# Shaping a minibinder for a Chloroflexota protein

The target is a C_GCAxxG_C_C family protein from Chloroflexota, and the starting design is a 75-residue helical minibinder. Nothing here has been measured: every structure and every change in binding is computed.

Target sequence: MGDLQSFKAATVLAGGVARRGETCGALLGALMGLGLASGREKMEDTGQYRQAMEPAQRIAQRFQEEIQARFDTELPGDTTLCRDLQAAIYGRGYDMNNPDDYKAFLEAGGHSDKGCPLVCGIAARVAGEELIE

Starting design: SAFDEIGYDKDDPDEVEAVRRAERLLDKIANEKGKRTAKDVRLLLEVLDALRGVRADRMQEFATFFLIELAKARQ

Folding the sequences together gives this model.
């Protein structure tokens, strides 16, 4: 029986947090998975908080590094923002809440295997490797 | 199957294959506690390969759910 509550909670992270181009939704979904394995269950458990942050930081760092390597690009700082990834991949960011921008995103190959689906695969692999160790 | 609950398309062979591979790894992890093996890595890579065949507009949801279930299987 699956964890439908966690899946439901992840719905609104799409499109870079509510389609705003913020933190990549694929990365956020992966970090939710890590949190289910390693997160704290009590607010005062600072030890579990710190233990969970170590793999979380590795996932985020590897995600960014592998995006730069796979797309042969440089990202500003240590960004994981969807709009910054899009700018590096497609030459611009897109407002997913704007129908014209969404159409432009699709026309630029946003769902192609050289675009956001590849980003999704990188996030899943980086997190999956942490979770199976 | 937990993936039945999120409603994958049983008429889409790419989704069926992604689910099949995901369940194979999840079952192994849930039933075999202990250190991870080279086989676990190979099965993970097979899941990730099948994920590439999932429709682009469903791929993130598949990946998110798979990682949620993988985390639970590790418990």
């Amino acid at each position: 029986m699956g964890d439908l509550q966690s899946f439901k909670a992840a719905t609104v992270l799409a499109g870079g947090v509510a389609r705003r181009g913020e933190t990549c939704g694929a990365l956020l979904g992966a970090l939710m998975g890590l949190g289910l394995a390693s997160g704290r269950e009590k607010m005062e458990d600072t030890g579990q908080y710190r233990q969970a942050m170590e793999p979380a930081q590795r996932i985020a760092q590897r995600f960014q590094e592998e995006i730069q390597a796979r797309f042969d690009t440089e990202l500003p700082g240590d960004t994981t923002l969807c709009r910054d990834l899009q700018a590096a991949i497609y030459g611009r960011g897109y407002d997913m809440n704007n129908p014209d921008d969404y159409k432009a995103f699709l026309e630029a190959g946003g769902h192609s295997d050289k675009g956001c689906p590849l980003v999704c695969g990188i996030a899943a692999r980086v997190a999956g490797e942490e979770l199976i160790e | 199957s937990a993936f039945d609950e999120i409603g994958y398309d049983k008429d889409d062979p790419d989704e069926v294959e992604a689910v099949r591979r995901a369940e194979r790894l999840l079952d192994k992890i849930a039933n075999e506690k202990g250190k991870r093996t080279a086989k676990d890595v190979r099965l993970l890579l097979e899941v990730l390969d099948a994920l590439r065949g999932v429709r682009a507009d469903r791929m993130q949801e598949f990946a998110t759910f798979f990682l949620i279930e993988l985390a639970k299987a590790r418990q």

The binder's fourth helix supplies most of the interface, lying across target helices rich in glycine and alanine. Its third helix sits alongside, against the target's last helix, while its first helix meets the target's N-terminus. Each candidate is compared with the baseline, the best design so far.

## Met59Ile and Leu67Phe

Both swaps fall in the fourth helix. Met59 touches target Pro117 and Cys120, while Leu67 nestles among target Ala30, Ala124, Ala127 and Leu131. Following the pair, the complex shows severely impaired predicted binding. No reliable pose emerges. Crowding is plausible, but neither swap can be singled out.

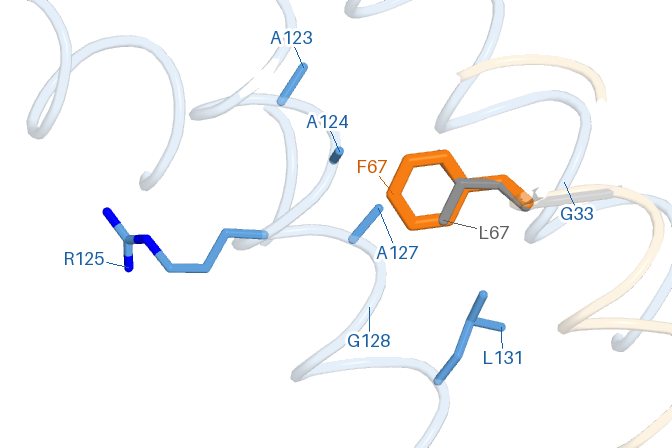
Leu67Phe near target Ala124, Ala127 and Leu131, with the old side chain gray, the new one orange and target residues blue. The close-ups each come from a single predicted structure, whose polar contacts are dashed; only those that persist from model to model count as bonds in the text.

## Lys72Trp

Lys72, late in the fourth helix, touches target Asp3 and hydrogen-bonds to the backbone of target Met1. Tryptophan here is a predicted improvement, and it joins the baseline. Trp72 keeps only the Asp3 contact, while binder Ile68 gains target Phe7. Better packing may outweigh the lost bond.

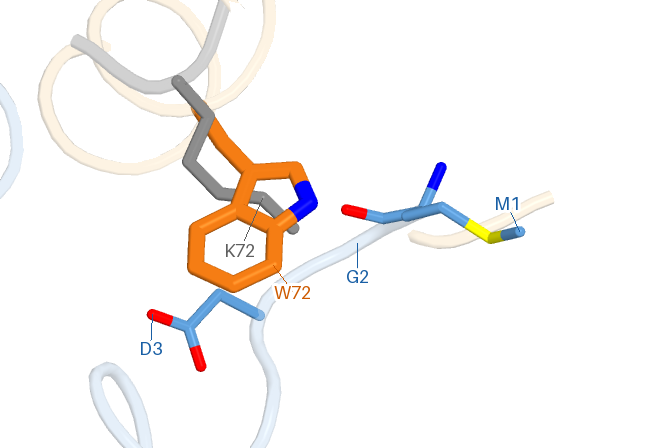
Lys72Trp beside target Met1, Gly2 and Asp3.

## Arg36Lys

Arg36, in a binder loop, forms a salt bridge with target Glu133. Carrying lysine instead, the binder is expected to attach far less firmly. Lys36 rests against target Ile132 and the bridge disappears. Since the charge is unchanged, arginine's reach and forked tip probably matter.

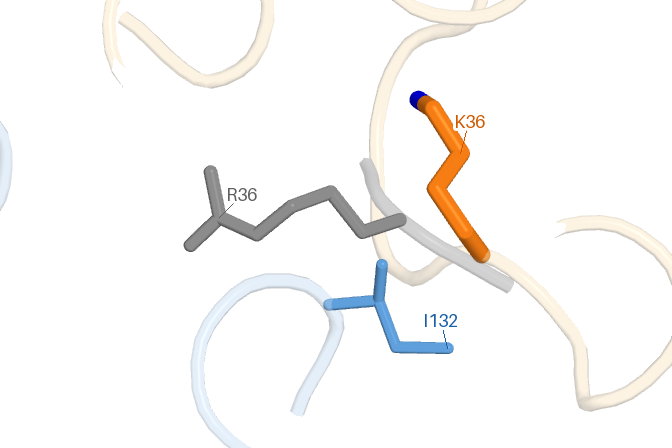
Arg36Lys beside target Ile132, with the old binder overlaid on the new pose.

## Leu48Gln

Leu48, in the third helix, only grazes target Ala124. Predicted binding after Leu48Gln is much weaker. Gln48 meets target Gly121 and hydrogen-bonds to target Arg125. Binder Arg52 gains a salt bridge with target Asp113 but nears the like-charged target Arg70. These mixed changes do not clearly explain the loss.

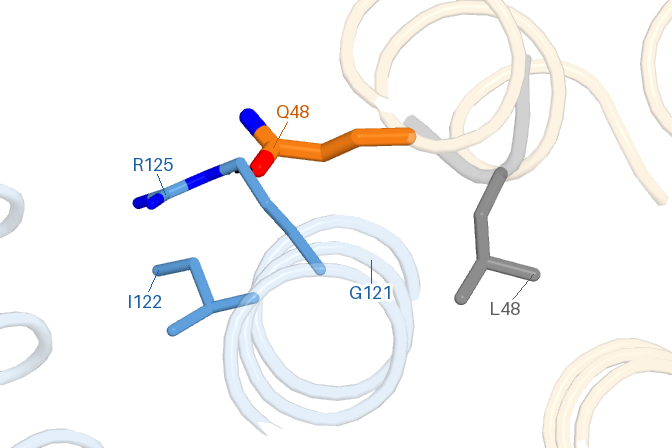
Leu48Gln, overlaid, near target Gly121, Ile122 and Arg125.

## Met59Phe

The binder's flexible Met59 lies against target Pro117 and Cys120. Following Met59Phe, the modelled complex shows greatly impaired binding. The ring keeps both contacts and adds target Gly121, but may be too bulky this close to the target helix.

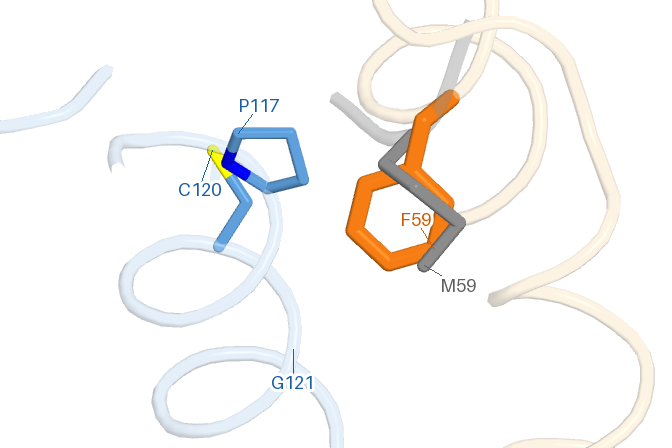
Met59Phe against target Pro117, Cys120 and Gly121.

## Thr37Lys

Thr37, in a binder loop, has no lasting contact with the target. Lysine here is computed to be a probable wash, and is not kept. It finds no steady partner either, which may explain the indifference, although binder Ile68 loses target Phe7.

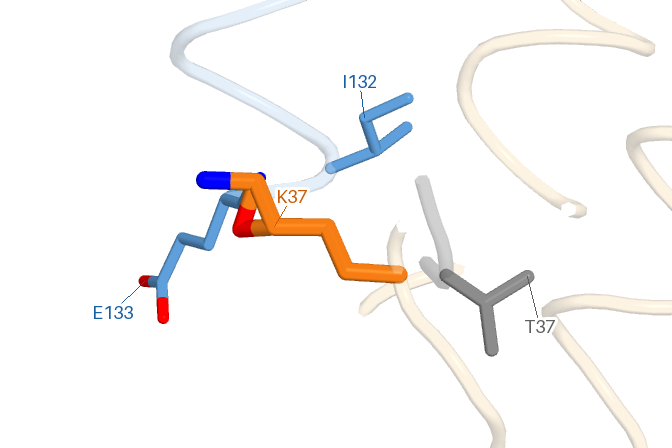
Thr37Lys with target Ile132 and Glu133.

## Gln60Met

Gln60, in the fourth helix, covers target Gly25, Ala26 and Cys120. Carrying methionine, the binder is predicted to attach more firmly, and the swap is kept. Met60 holds those contacts and adds target Ala14. A nonpolar chain of similar length probably suits this greasy patch better than an amide.

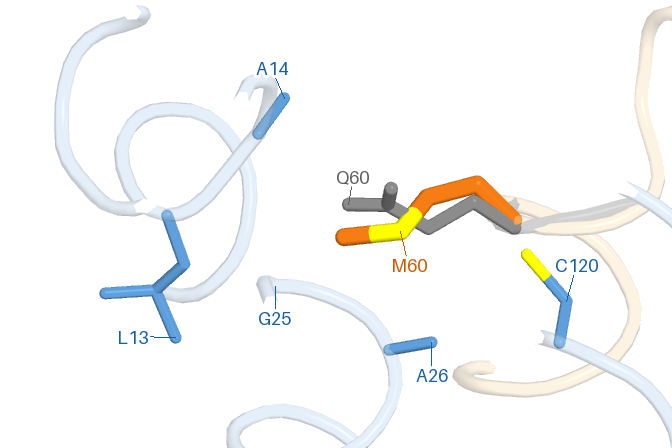
Gln60Met among target Ala14, Gly25, Ala26 and Cys120.

## Leu48Gln on the Met60 baseline

Binder Leu48 still just brushes target Ala124. Modelled binding after the swap to glutamine is again much weaker. Gln48 touches target Gly121 and bonds to target Arg125 as before. Contacts shift elsewhere, with binder Ala56 losing target Asp113, so the new bond may come at a cost to the overall fit.

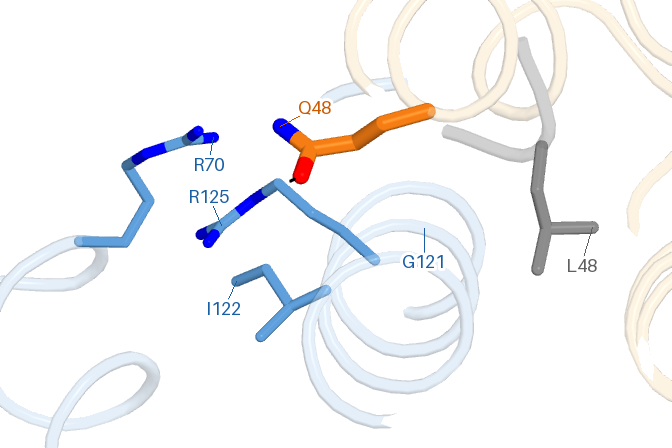
Leu48Gln, overlaid, with target Arg70, Gly121, Ile122 and Arg125.

## Glu69Asp

Glu69, in the fourth helix, hydrogen-bonds to the backbone of target Asp3. Following Glu69Asp, predicted binding is badly impaired, and the binder cannot be placed with confidence. Aspartate keeps the charge but is one carbon shorter, perhaps too short to make that bond.

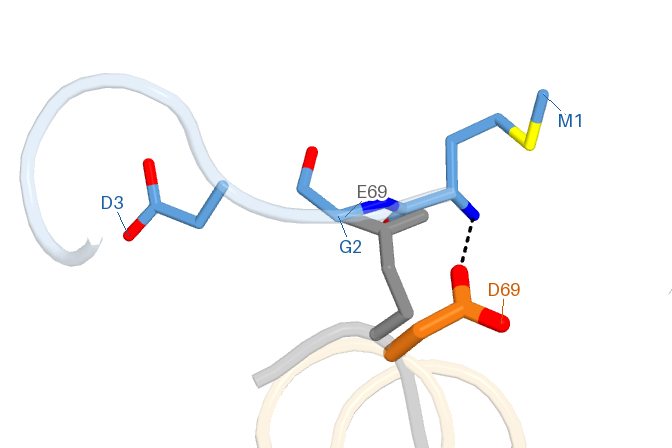
Glu69Asp near target Met1, Gly2 and Asp3.

## Leu48Gln and Met59Ala

Binder Leu48 skims target Ala124, and binder Met59 leans on target Pro117. Together, the swaps are a predicted improvement, and both enter the baseline. Gln48 touches target Gly121 and Ile122 and bonds to target Arg125, while Ala59 meets target Pro117 and Cys120.

Leu48Gln alone fares badly on the same baseline, so Ala59 makes the difference in this pairing. The smaller side chain may let the helices settle where glutamine becomes useful. How alanine would fare alone is unknown.

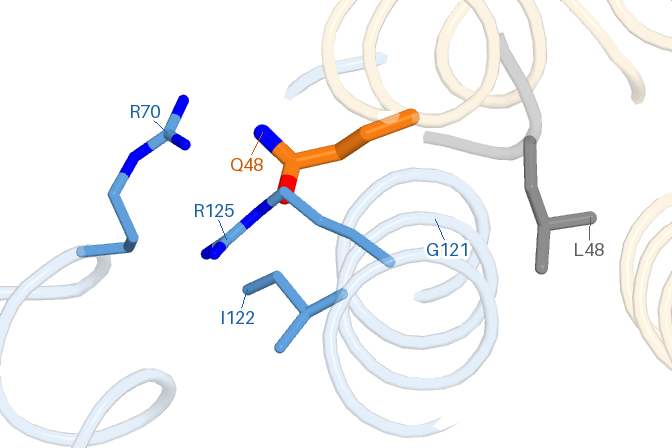
Leu48Gln from the paired swap, overlaid, near target Gly121, Ile122 and Arg125.

## Arg55His

Arg55, in the loop before the fourth helix, rests on target His111. Carrying histidine, the binder is expected to hold far less firmly. His55 hardly reaches His111, and binder Ala56 loses its backbone hydrogen bond to that residue. The longer arginine may steady this corner.

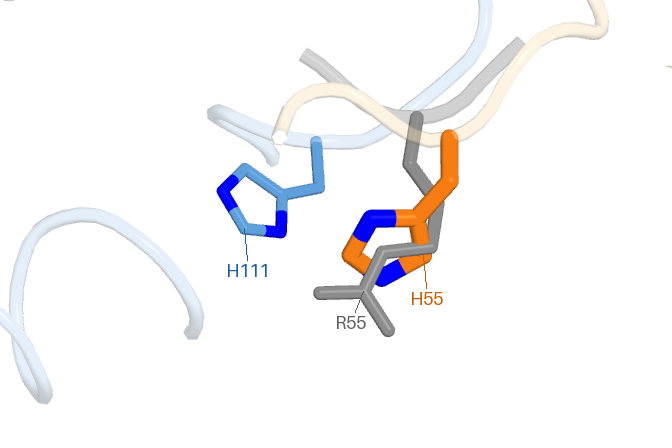
Arg55His beside target His111.

## Arg52Glu

Arg52, in the third helix, touches target Leu118 and bonds to the backbone of target Asp113, but sits near the positive target Arg70. Predicted binding after Arg52Glu is about the same, so the baseline stands. Glu52 forms a salt bridge with Arg70, but the Asp113 bond goes, and binder Arg55 and Ala56 lose target His111. Gains and losses seem to cancel.

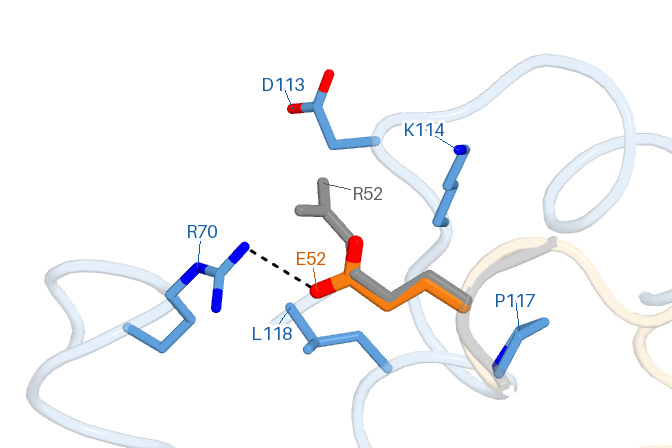
Arg52Glu among target Arg70, Asp113 and Leu118.

## Arg55Phe and Glu61Gln

Binder Arg55 contacts target His111, and Glu61, in the fourth helix, lies against target Phe7. Following both swaps, the modelled complex shows sharply impaired binding. The pose shifts and Phe55 has no steady partner, although Gln61 hydrogen-bonds to target Thr11 and the Phe7 backbone. Binder Arg36 also loses its salt bridge. Either swap could be responsible.

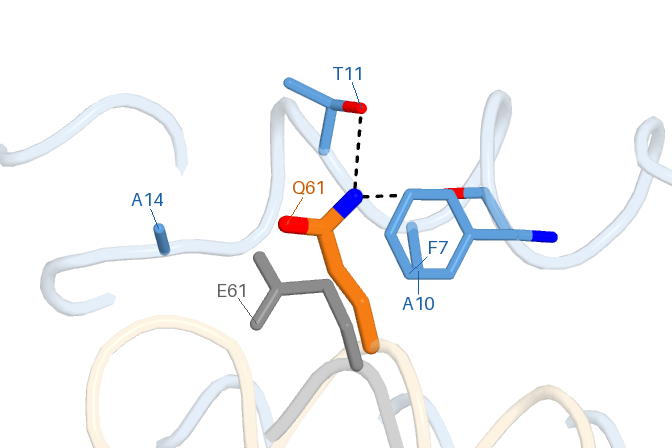
Glu61Gln with target Phe7, Ala10 and Thr11.

## Ile68Lys

Ile68, in the fourth helix, sits among target Asp3, Ser6, Phe7 and Leu36. Lysine here is predicted to be a major impairment, and no dependable pose is found. Burying a charge in this partly hydrophobic pocket is the likely cost.

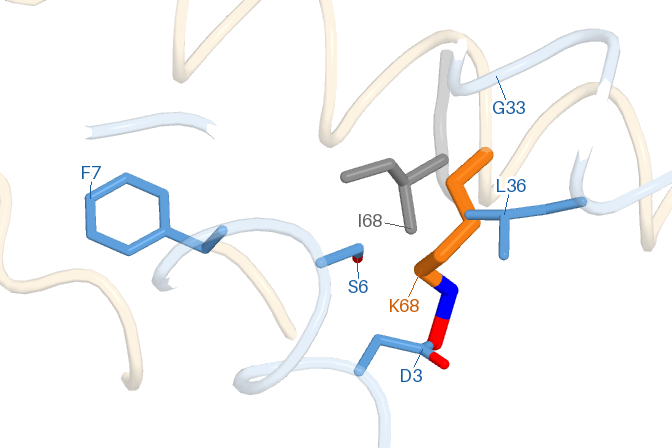
Ile68Lys among target Asp3, Ser6, Phe7 and Leu36.

## Gln48Met and Asp57Thr

Binder Gln48 hydrogen-bonds to target Arg125, while Asp57, early in the fourth helix, touches target His111. Carrying both swaps, the binder is predicted to attach much less firmly. Met48 makes no lasting contact and Thr57 only brushes His111. Both positions lose contact, so the blame cannot be assigned.

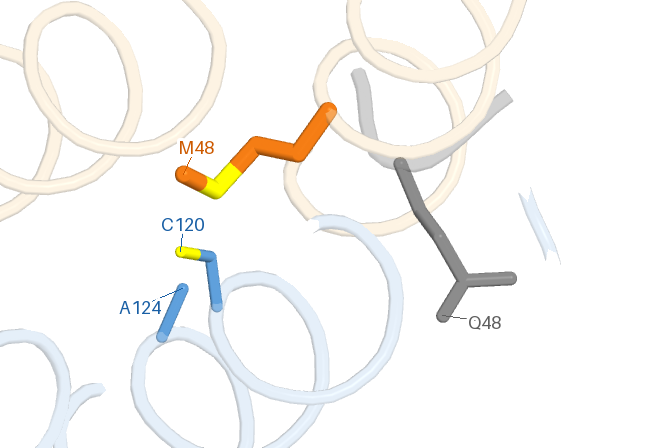
Gln48Met, overlaid, with target Cys120 and Ala124.

## Ala2Leu

Ala2, in the binder's first helix, lightly touches target Gly2. Computed binding after Ala2Leu is far weaker. There is no trustworthy pose to explain why, though leucine may crowd the target's N-terminus.

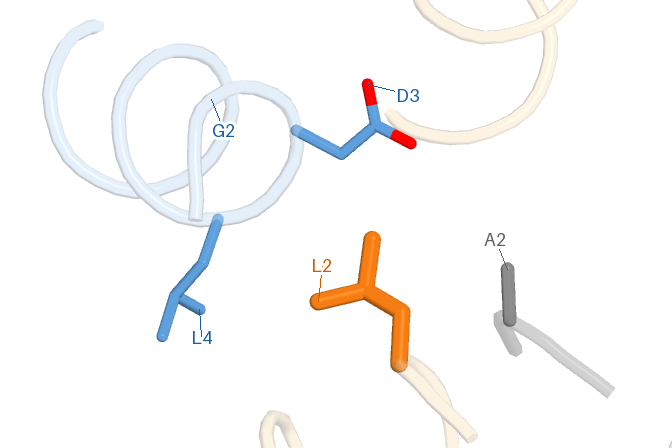
Ala2Leu near target Gly2, Asp3 and Leu4.

## Glu61Gly

Binder Glu61 lies against target Phe7. Following Glu61Gly, the complex shows improved predicted binding, and the swap is kept. Gly61 scarcely meets Phe7, while binder Ala56 trades packing against target His111 for target Cys116. Removing a charge beside a hydrophobic ring may repay glycine's usual cost to helix stability.

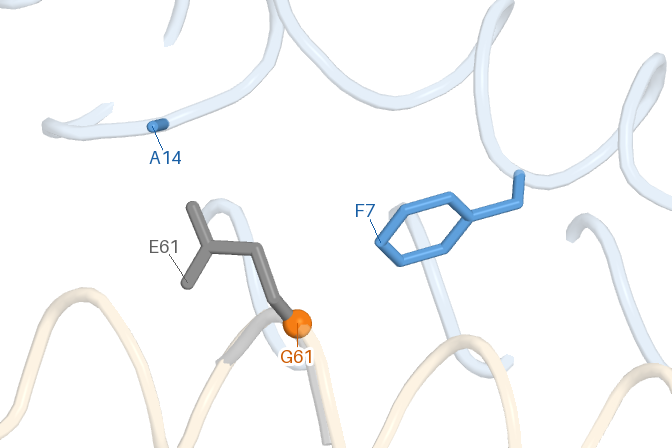
Glu61Gly with target Phe7 and Ala14.

## The resulting design

The best design carries Leu48Gln, Met59Ala, Gln60Met, Glu61Gly and Lys72Trp. It is predicted to bind far better than the start, with a confidently modelled interface.

Final sequence: SAFDEIGYDKDDPDEVEAVRRAERLLDKIANEKGKRTAKDVRLLLEVQDALRGVRADRAMGFATFFLIELAWARQ

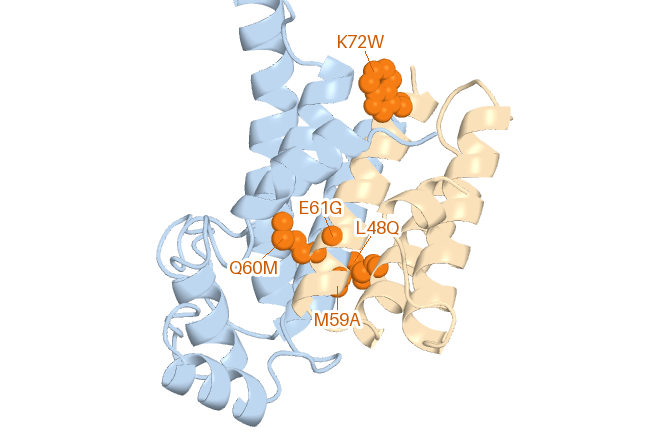
The final complex, with the target pale blue, the binder pale orange and changed side chains as orange spheres.

## What this target wants

The predictions favor a largely nonpolar helix face against the target's small residues. Binder Met60, Phe65, Leu67, Ile68 and Leu70 form that face, supported by Leu44 and, at the edge, Trp72. Small side chains are favored at binder positions 59 and 61, and glutamine at 48 is favored only in combination with Ala59.

Around this core, the predictions favor polar side chains with reach: binder Arg36 for target Glu133, binder Arg55 for target His111, and binder Glu69 for the backbone of target Asp3. Binder Glu5 and Arg74 add hydrogen bonds to the backbone at the target's two ends.

They argue against shortening the side chains at binder positions 36, 55 and 69, adding bulk at 2 or 59, or placing a charge at 68. An extra hydrogen bond or salt bridge does not by itself improve predicted binding, and seems to pay only when the surrounding interface accommodates it.